Q: A proline sits in a loop between two strands of the target, just ahead of a glycine. What protein is this, and what binder faces it?

A: It is a DUF4442 domain-containing protein from Pseudomonadota, possibly just one domain of it, and the binder is a 64-residue minibinder. Every structure and binding verdict here comes from computation, with nothing measured.

Q: The target sequence is: MRDTQSVLDAIAYVAWHGHRIRIEEPGRVVVAQPDQAELRNYAGTTHAGALYTLAETAAGVVADGIAAPLGGFILLATATVHYTRRAEGALEAEARFGPAADAPAPAAEFSASGRGTVIVDVVIRDAGGQSVFEGSFQYAMRRRTR

The starting design is: QYKENLIAALKNKFSKYPVKDFKVKSAVDLEVDGKDMIFVVGTYTNSEGKEVTVMTLLDPKDLQ

Computed backbone of the complex, before any changes:
Amino acid sequence: MRDTQSVLDAIAYVAWHGHRIRIEEPGRVVVAQPDQAELRNYAGTTHAGALYTLAETAAGVVADGIAAPLGGFILLATATVHYTRRAEGALEAEARFGPAADAPAPAAEFSASGRGTVIVDVVIRDAGGQSVFEGSFQYAMRRRTR
Amino acid sequence: QYKENLIAALKNKFSKYPVKDFKVKSAVDLEVDGKDMIFVVGTYTNSEGKEVTVMTLLDPKDLQ
Repeated sequence: MRDTQSVLDAIAYVAWHGHRIRIEEPGRVVVAQPDQAELRNYAGTTHAGALYTLAETAAGVVADGIAAPLGGFILLATATVHYTRRAEGALEAEARFGPAADAPAPAAEFSASGRGTVIVDVVIRDAGGQSVFEGSFQYAMRRRTR
Repeated sequence: QYKENLIAALKNKFSKYPVKDFKVKSAVDLEVDGKDMIFVVGTYTNSEGKEVTVMTLLDPKDLQ
């Protein structure tokens, strides 16, 4: 089917940020954002909105990896984010299923009700490996209605 | 036996990825659009040696 990079490239807002898939695994993704003048605030650091968009892009890739096969979809319900350091230059977001994914309840709840919750955790790092952003993205997971 | 078949199906499904050492934490039968499926939560070890959680659906026809 259509690869993940092609999906991102088709979303104009995401493509404008230059997001590139660097690593794609069954439960983990790393998305790069190149250093671009258009993404900087007046102080020369990365705009908080661009950081959020990078994190959301990465989280969405992970979350969609389970929603689509379920014949369903995800809706981002809540995101809790922390801007932990000045973010300069090229950045990478790493997204993976959060600790709640290890609990046995999500599969059973979804099987019983067609409703569930998926949490995806994201860390953004700069070129030096320093964490500049941490986020927890909570998705409502629902079966598709006809 | 069943768990071994689930692990083999995971290995096959994700064979193009540089990942190994699949384990199954839970498997629940469910119906998706009239089709019986298995919702699996598991882990694997990636090429960096990290243990990573995966959630996926397996088709019962793909079990050995």

How do they meet?

A: The binder's F14, Y17, Y44 and V54 gather around that proline, the target's P26. Binder strands also lie against target helices carrying I66, L70, A107 and S111. Each round is compared with the baseline, the best design up to then.

Q: Is the V41S mutation worth pursuing for binding?

A: No, it is predicted to bind worse. V41, on the binder's second strand, has no steady target contact, while serine hydrogen-bonds to the backbone of the target's A101. That bond may not repay the loss of valine, which suits strands well.

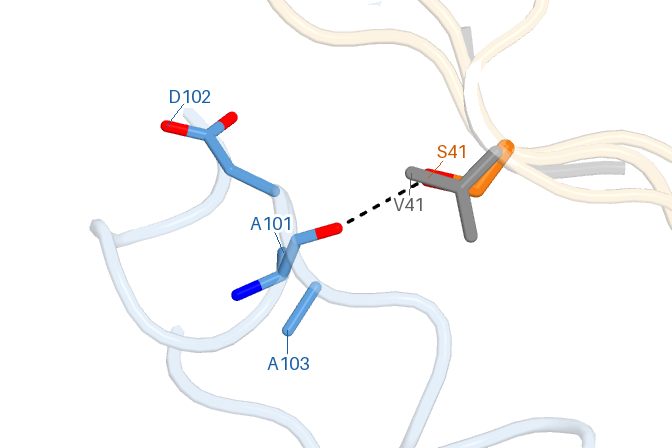
V41S near the target's A101, D102 and A103, with the old side chain gray, the new one orange and target residues blue. Dashes in these pictures mark polar contacts in a single prediction; the description keeps to bonds found in a majority of the models.

Q: Is the E31R variant worse at binding than the baseline?

A: Yes, far worse in the prediction. E31, on the first strand, only grazes the target's R143, and with arginine the binder finds no reliable placement. Repulsion between the arginines is possible, though so faint a contact hardly explains the drop.

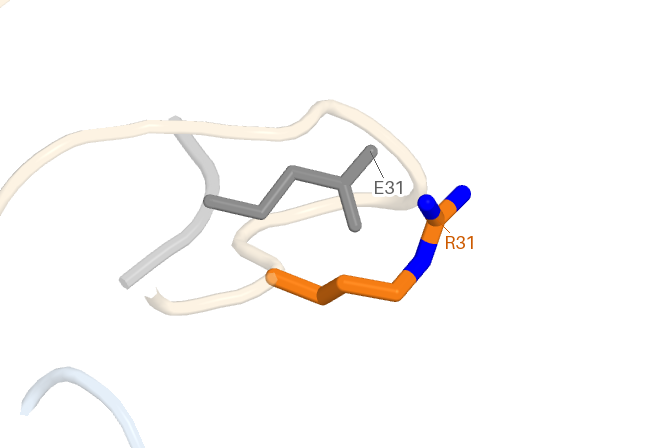
E31R, with no target residue close enough to draw.

Q: What is the predicted effect of E51I?

A: Negative, strongly so. At this third-strand position, glutamate and isoleucine both just brush the target's R96, and the binder's Y17 loses touch with the target's E24. The negative charge may matter near R96, but the contacts leave the size of the loss unexplained.

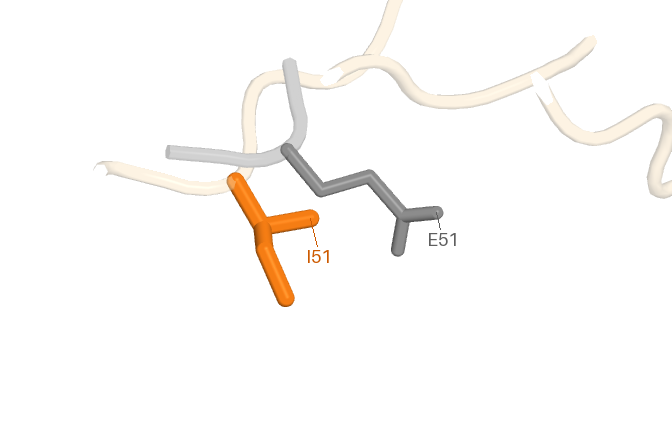
E51I, with no target residue within drawing range.

Q: Does V52I help or hurt?

A: It helps predicted binding and becomes the baseline. V52, on the third strand, rests against the target's G27 and R28. Isoleucine keeps both and reaches R96, although the binder's Y17 lets go of the target's E24. The extra carbon probably fills space along the arginines' nonpolar stems while keeping a branched shape suited to a strand.

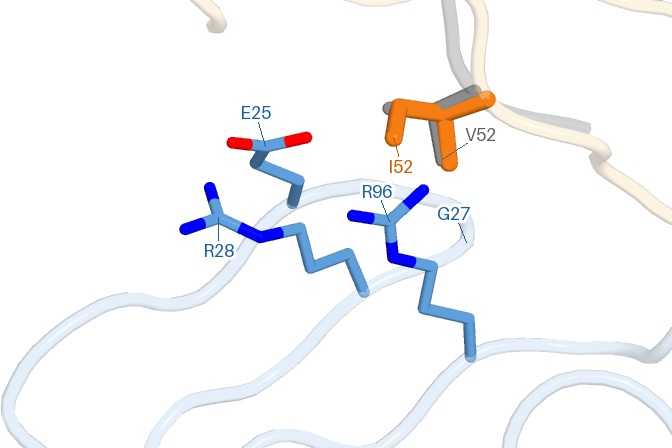
V52I among the target's E25, G27, R28 and R96.

Q: Compare E48Y with the baseline: which is expected to bind more tightly?

A: The baseline, by a wide margin. E48, in a binder loop, forms a salt bridge with the target's R28. Tyrosine has no charge to offer, and the model no longer settles on a binding arrangement, suggesting that this pairing helps anchor the loop.

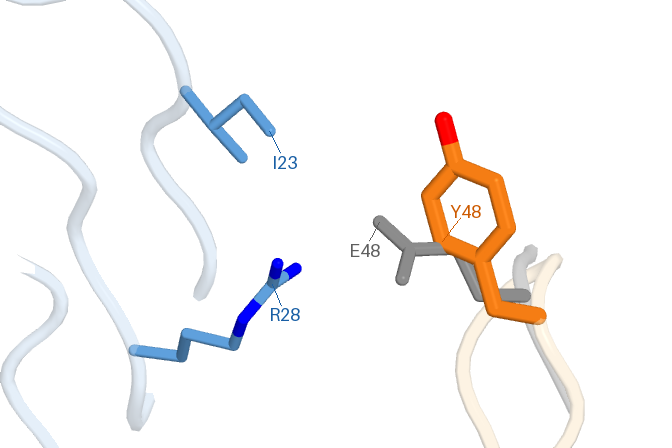
E48Y overlaid on the baseline's pose, near the target's I23 and R28.

Q: Is binding better after Y17M, or not?

A: Not better; it is predicted to be much worse. Y17, in a binder loop, lies against the target's E25 and P26, and with methionine the docking becomes uncertain. Aromatic rings sit well on proline, and a flexible chain probably cannot replace that flat surface.

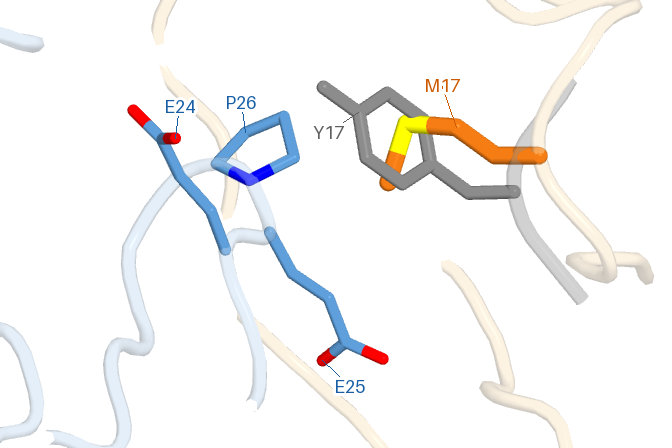
Y17M beside the target's E24, E25 and P26.

Q: Is N46S worth pursuing?

A: No, predicted binding is weaker. N46, on the second strand, touches and hydrogen-bonds to the target's E25, whereas serine only skims E25 and R28. The binder's Y17, V19 and Y44 pick up contacts with the target's E24, E25 and G27 respectively, but these apparently do not make up for a side chain too short to hold the bond.

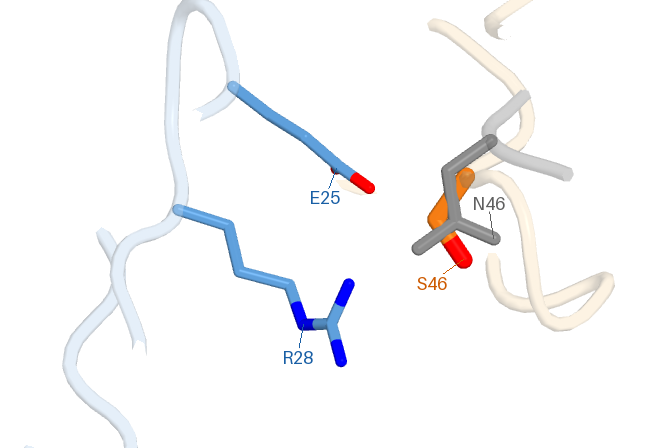
N46S near the target's E25 and R28.

Q: With I52 now in place, is V41S worse than the baseline?

A: No, this time the predictions are about equivalent, and valine stays. Valine again lacks a steady contact, while serine grazes the target's A103 and makes no bond to A101. Serine brings no advantage in either background, so that earlier hydrogen bond looks undependable.

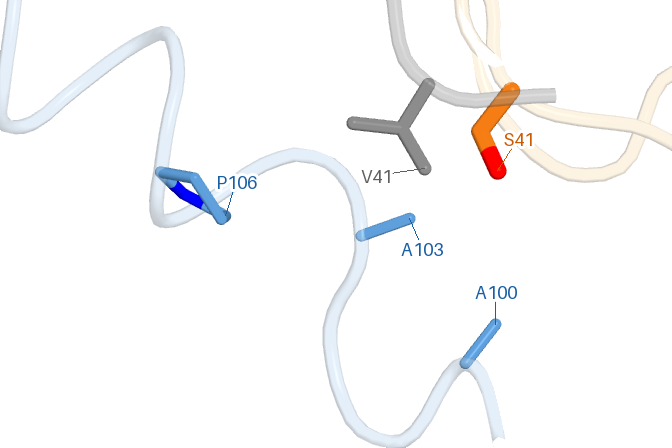
V41S near the target's A100, A103 and P106.

Q: What does L30I do to predicted binding?

A: Positive, so it joins V52I in the baseline. In the preceding model L30, on the first strand, leans on the target's F110, while isoleucine sits against the helical S111. Branching near the backbone may steady the strand. The contacts alone do not settle it, since leucine also touches S111 in the starting design.

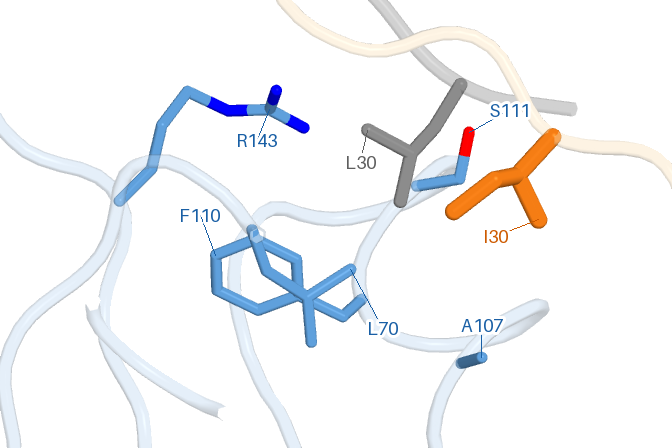
L30I among the target's L70, A107, F110, S111 and R143.

Q: Does N46L help or hurt?

A: It hurts badly in the prediction. Leucine is close to asparagine in size but cannot hydrogen-bond to the target's E25, and no convincing complex emerges. Taken with serine, this suggests that the position needs both reach and a hydrogen-bond donor.

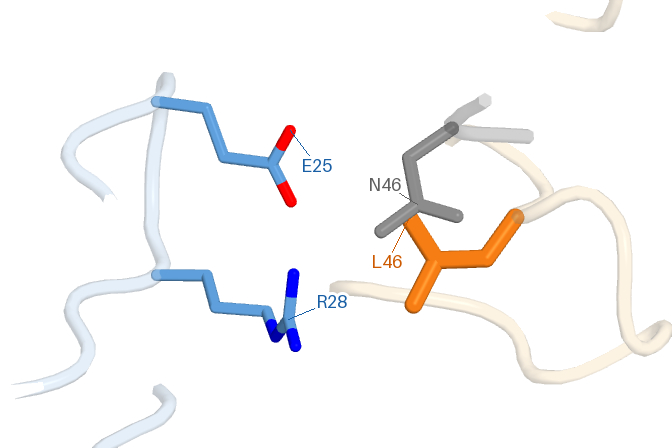
N46L overlaid on the baseline's pose, by the target's E25 and R28.

Q: Which is expected to bind more tightly, K3R or the baseline?

A: Neither; they look equivalent, so lysine stays. Neither side chain at this spot in the binder's first helix holds a target contact. Elsewhere, the binder's V28 gains the target's S111 and its F39 gains M141, while its K25 loses a salt bridge to D102, with no evident net effect.

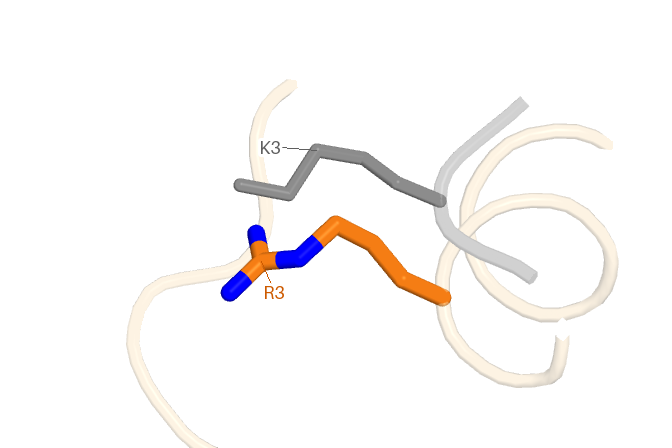
K3R, with no target residue near enough to show.

Q: Is binding better after P18K, or not?

A: Not better; the prediction is essentially unchanged, and proline stays. This binder loop position follows Y17, but neither proline nor lysine engages the target steadily, which probably explains the tolerance.

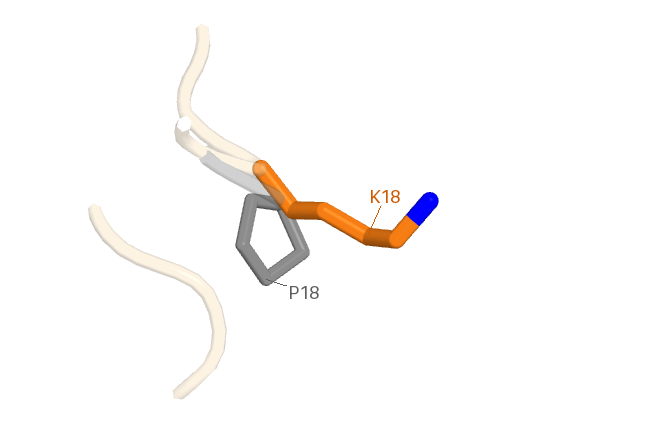
P18K, with no target residue close enough to appear.

Q: Is M55F worth pursuing?

A: No, it is predicted to bind far worse. M55, on the third strand, nestles among the target's I66, F97, A101 and V118. With phenylalanine the binder has no trustworthy position. Methionine can bend to fit this hydrophobic patch, where a rigid ring is probably too bulky.

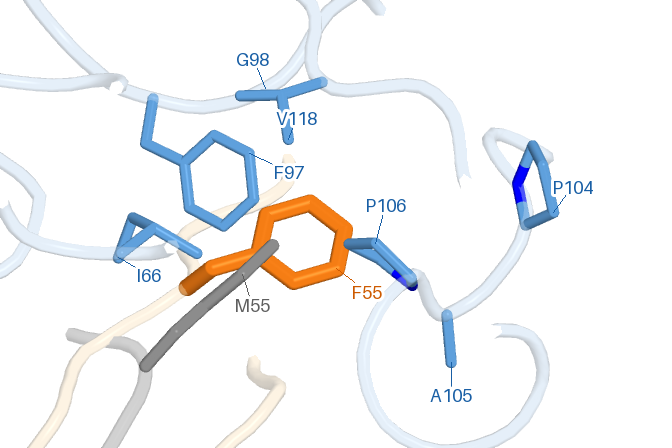
M55F with the target's I66, F97, G98, P104, A105, P106 and V118.

Q: Is the reversion I52V worse than the baseline?

A: Yes, the computed loss is large. Isoleucine contacts the target's G27, R28 and R96, while valine leaves the binding mode unresolved. This supports the value of the longer side chain, though the severity is unexplained, since the starting design docks with valine.

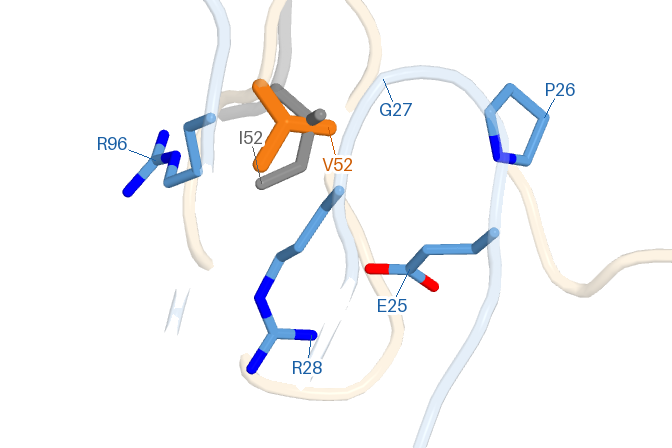
I52V overlaid on the baseline's pose, with the target's E25, P26, G27, R28 and R96.

Q: What is the predicted effect of S26K?

A: Negative, and sharply. The binder's S26, on the first strand, tucks against the target's P104, and lysine yields no dependable fit. The target's D102 offers an opposite charge nearby, but there may simply be no room for a long side chain.

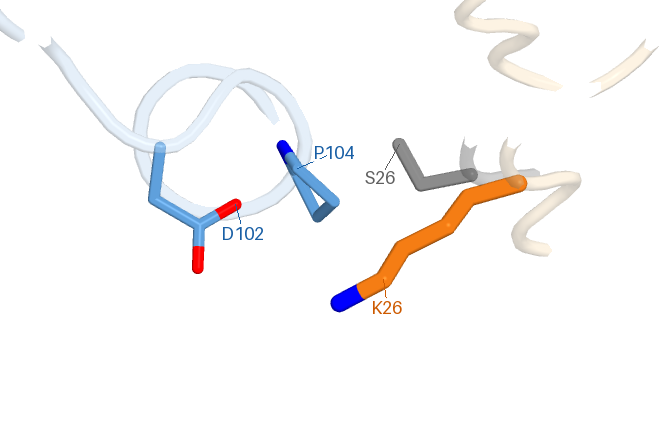
S26K beside the target's D102 and P104.

Q: Does F39L help or hurt?

A: It hurts predicted binding. F39, on the second strand, spans the target's I66, L70 and A107, while leucine reaches only L70 and A107. The binder's V41 gains the target's A103, but its K25 loses both packing and a salt bridge with D102. The smaller side chain probably underfills this hydrophobic surface.

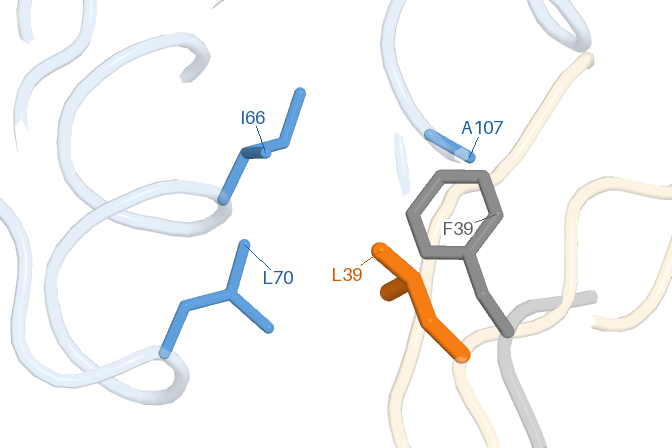
F39L facing the target's I66, L70 and A107.

Q: Between E48R and the baseline, which is expected to bind more tightly?

A: The baseline, by far. Arginine replaces the salt bridge to the target's R28 with a like charge, and no credible pose results. Since neutral tyrosine also fares badly, losing the negative charge may be enough, even without repulsion.

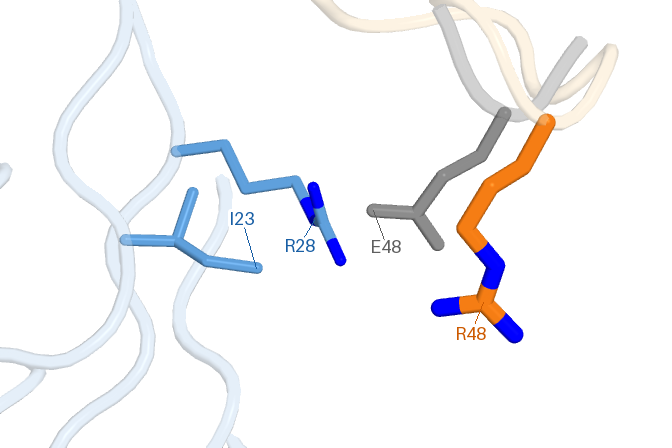
E48R overlaid on the baseline's pose, near the target's I23 and R28.

Q: Which design comes out best overall?

A: The one carrying L30I and V52I. It is predicted to bind far better than the start, with a confidently modelled interface.

Its sequence is: QYKENLIAALKNKFSKYPVKDFKVKSAVDIEVDGKDMIFVVGTYTNSEGKEITVMTLLDPKDLQ

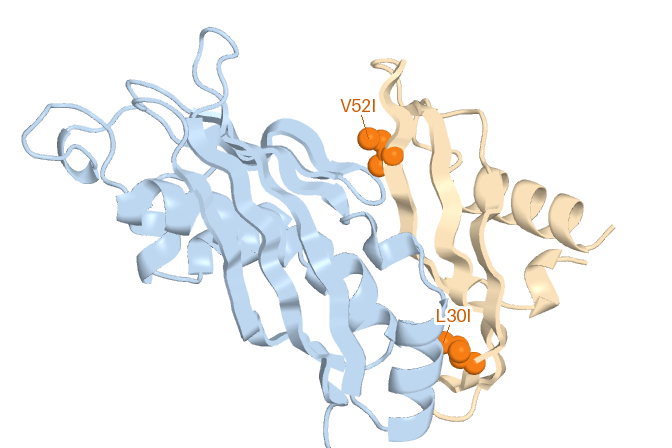
The whole final complex, with the target pale blue, the binder pale orange and the changed side chains at 30 and 52 as orange spheres.

Q: What does this target want from a binder?

A: Around the target's E25 to R28, the predictions favor an aromatic ring at binder position 17 against P26, asparagine at 46 to hydrogen-bond with E25, glutamate at 48 to pair with R28, and isoleucine at 52 to reach R96. The binder's F14, Y44 and V54 also cover P26, though they go untested.

On the neighboring surface, they favor flexible methionine at 55 against the target's I66 and F97, phenylalanine at 39 across I66, L70 and A107, isoleucine at 30 against S111, and a small residue at 26 beside P104.

They argue against extra bulk at 26 or 55, smaller side chains at 39 or 52, and giving up the polar pairings at 46 and 48. The binder's E31 and E51 are best kept despite their faint contacts, serine at 41 offers nothing, and positions 3 and 18 tolerate the changes tried without any predicted gain.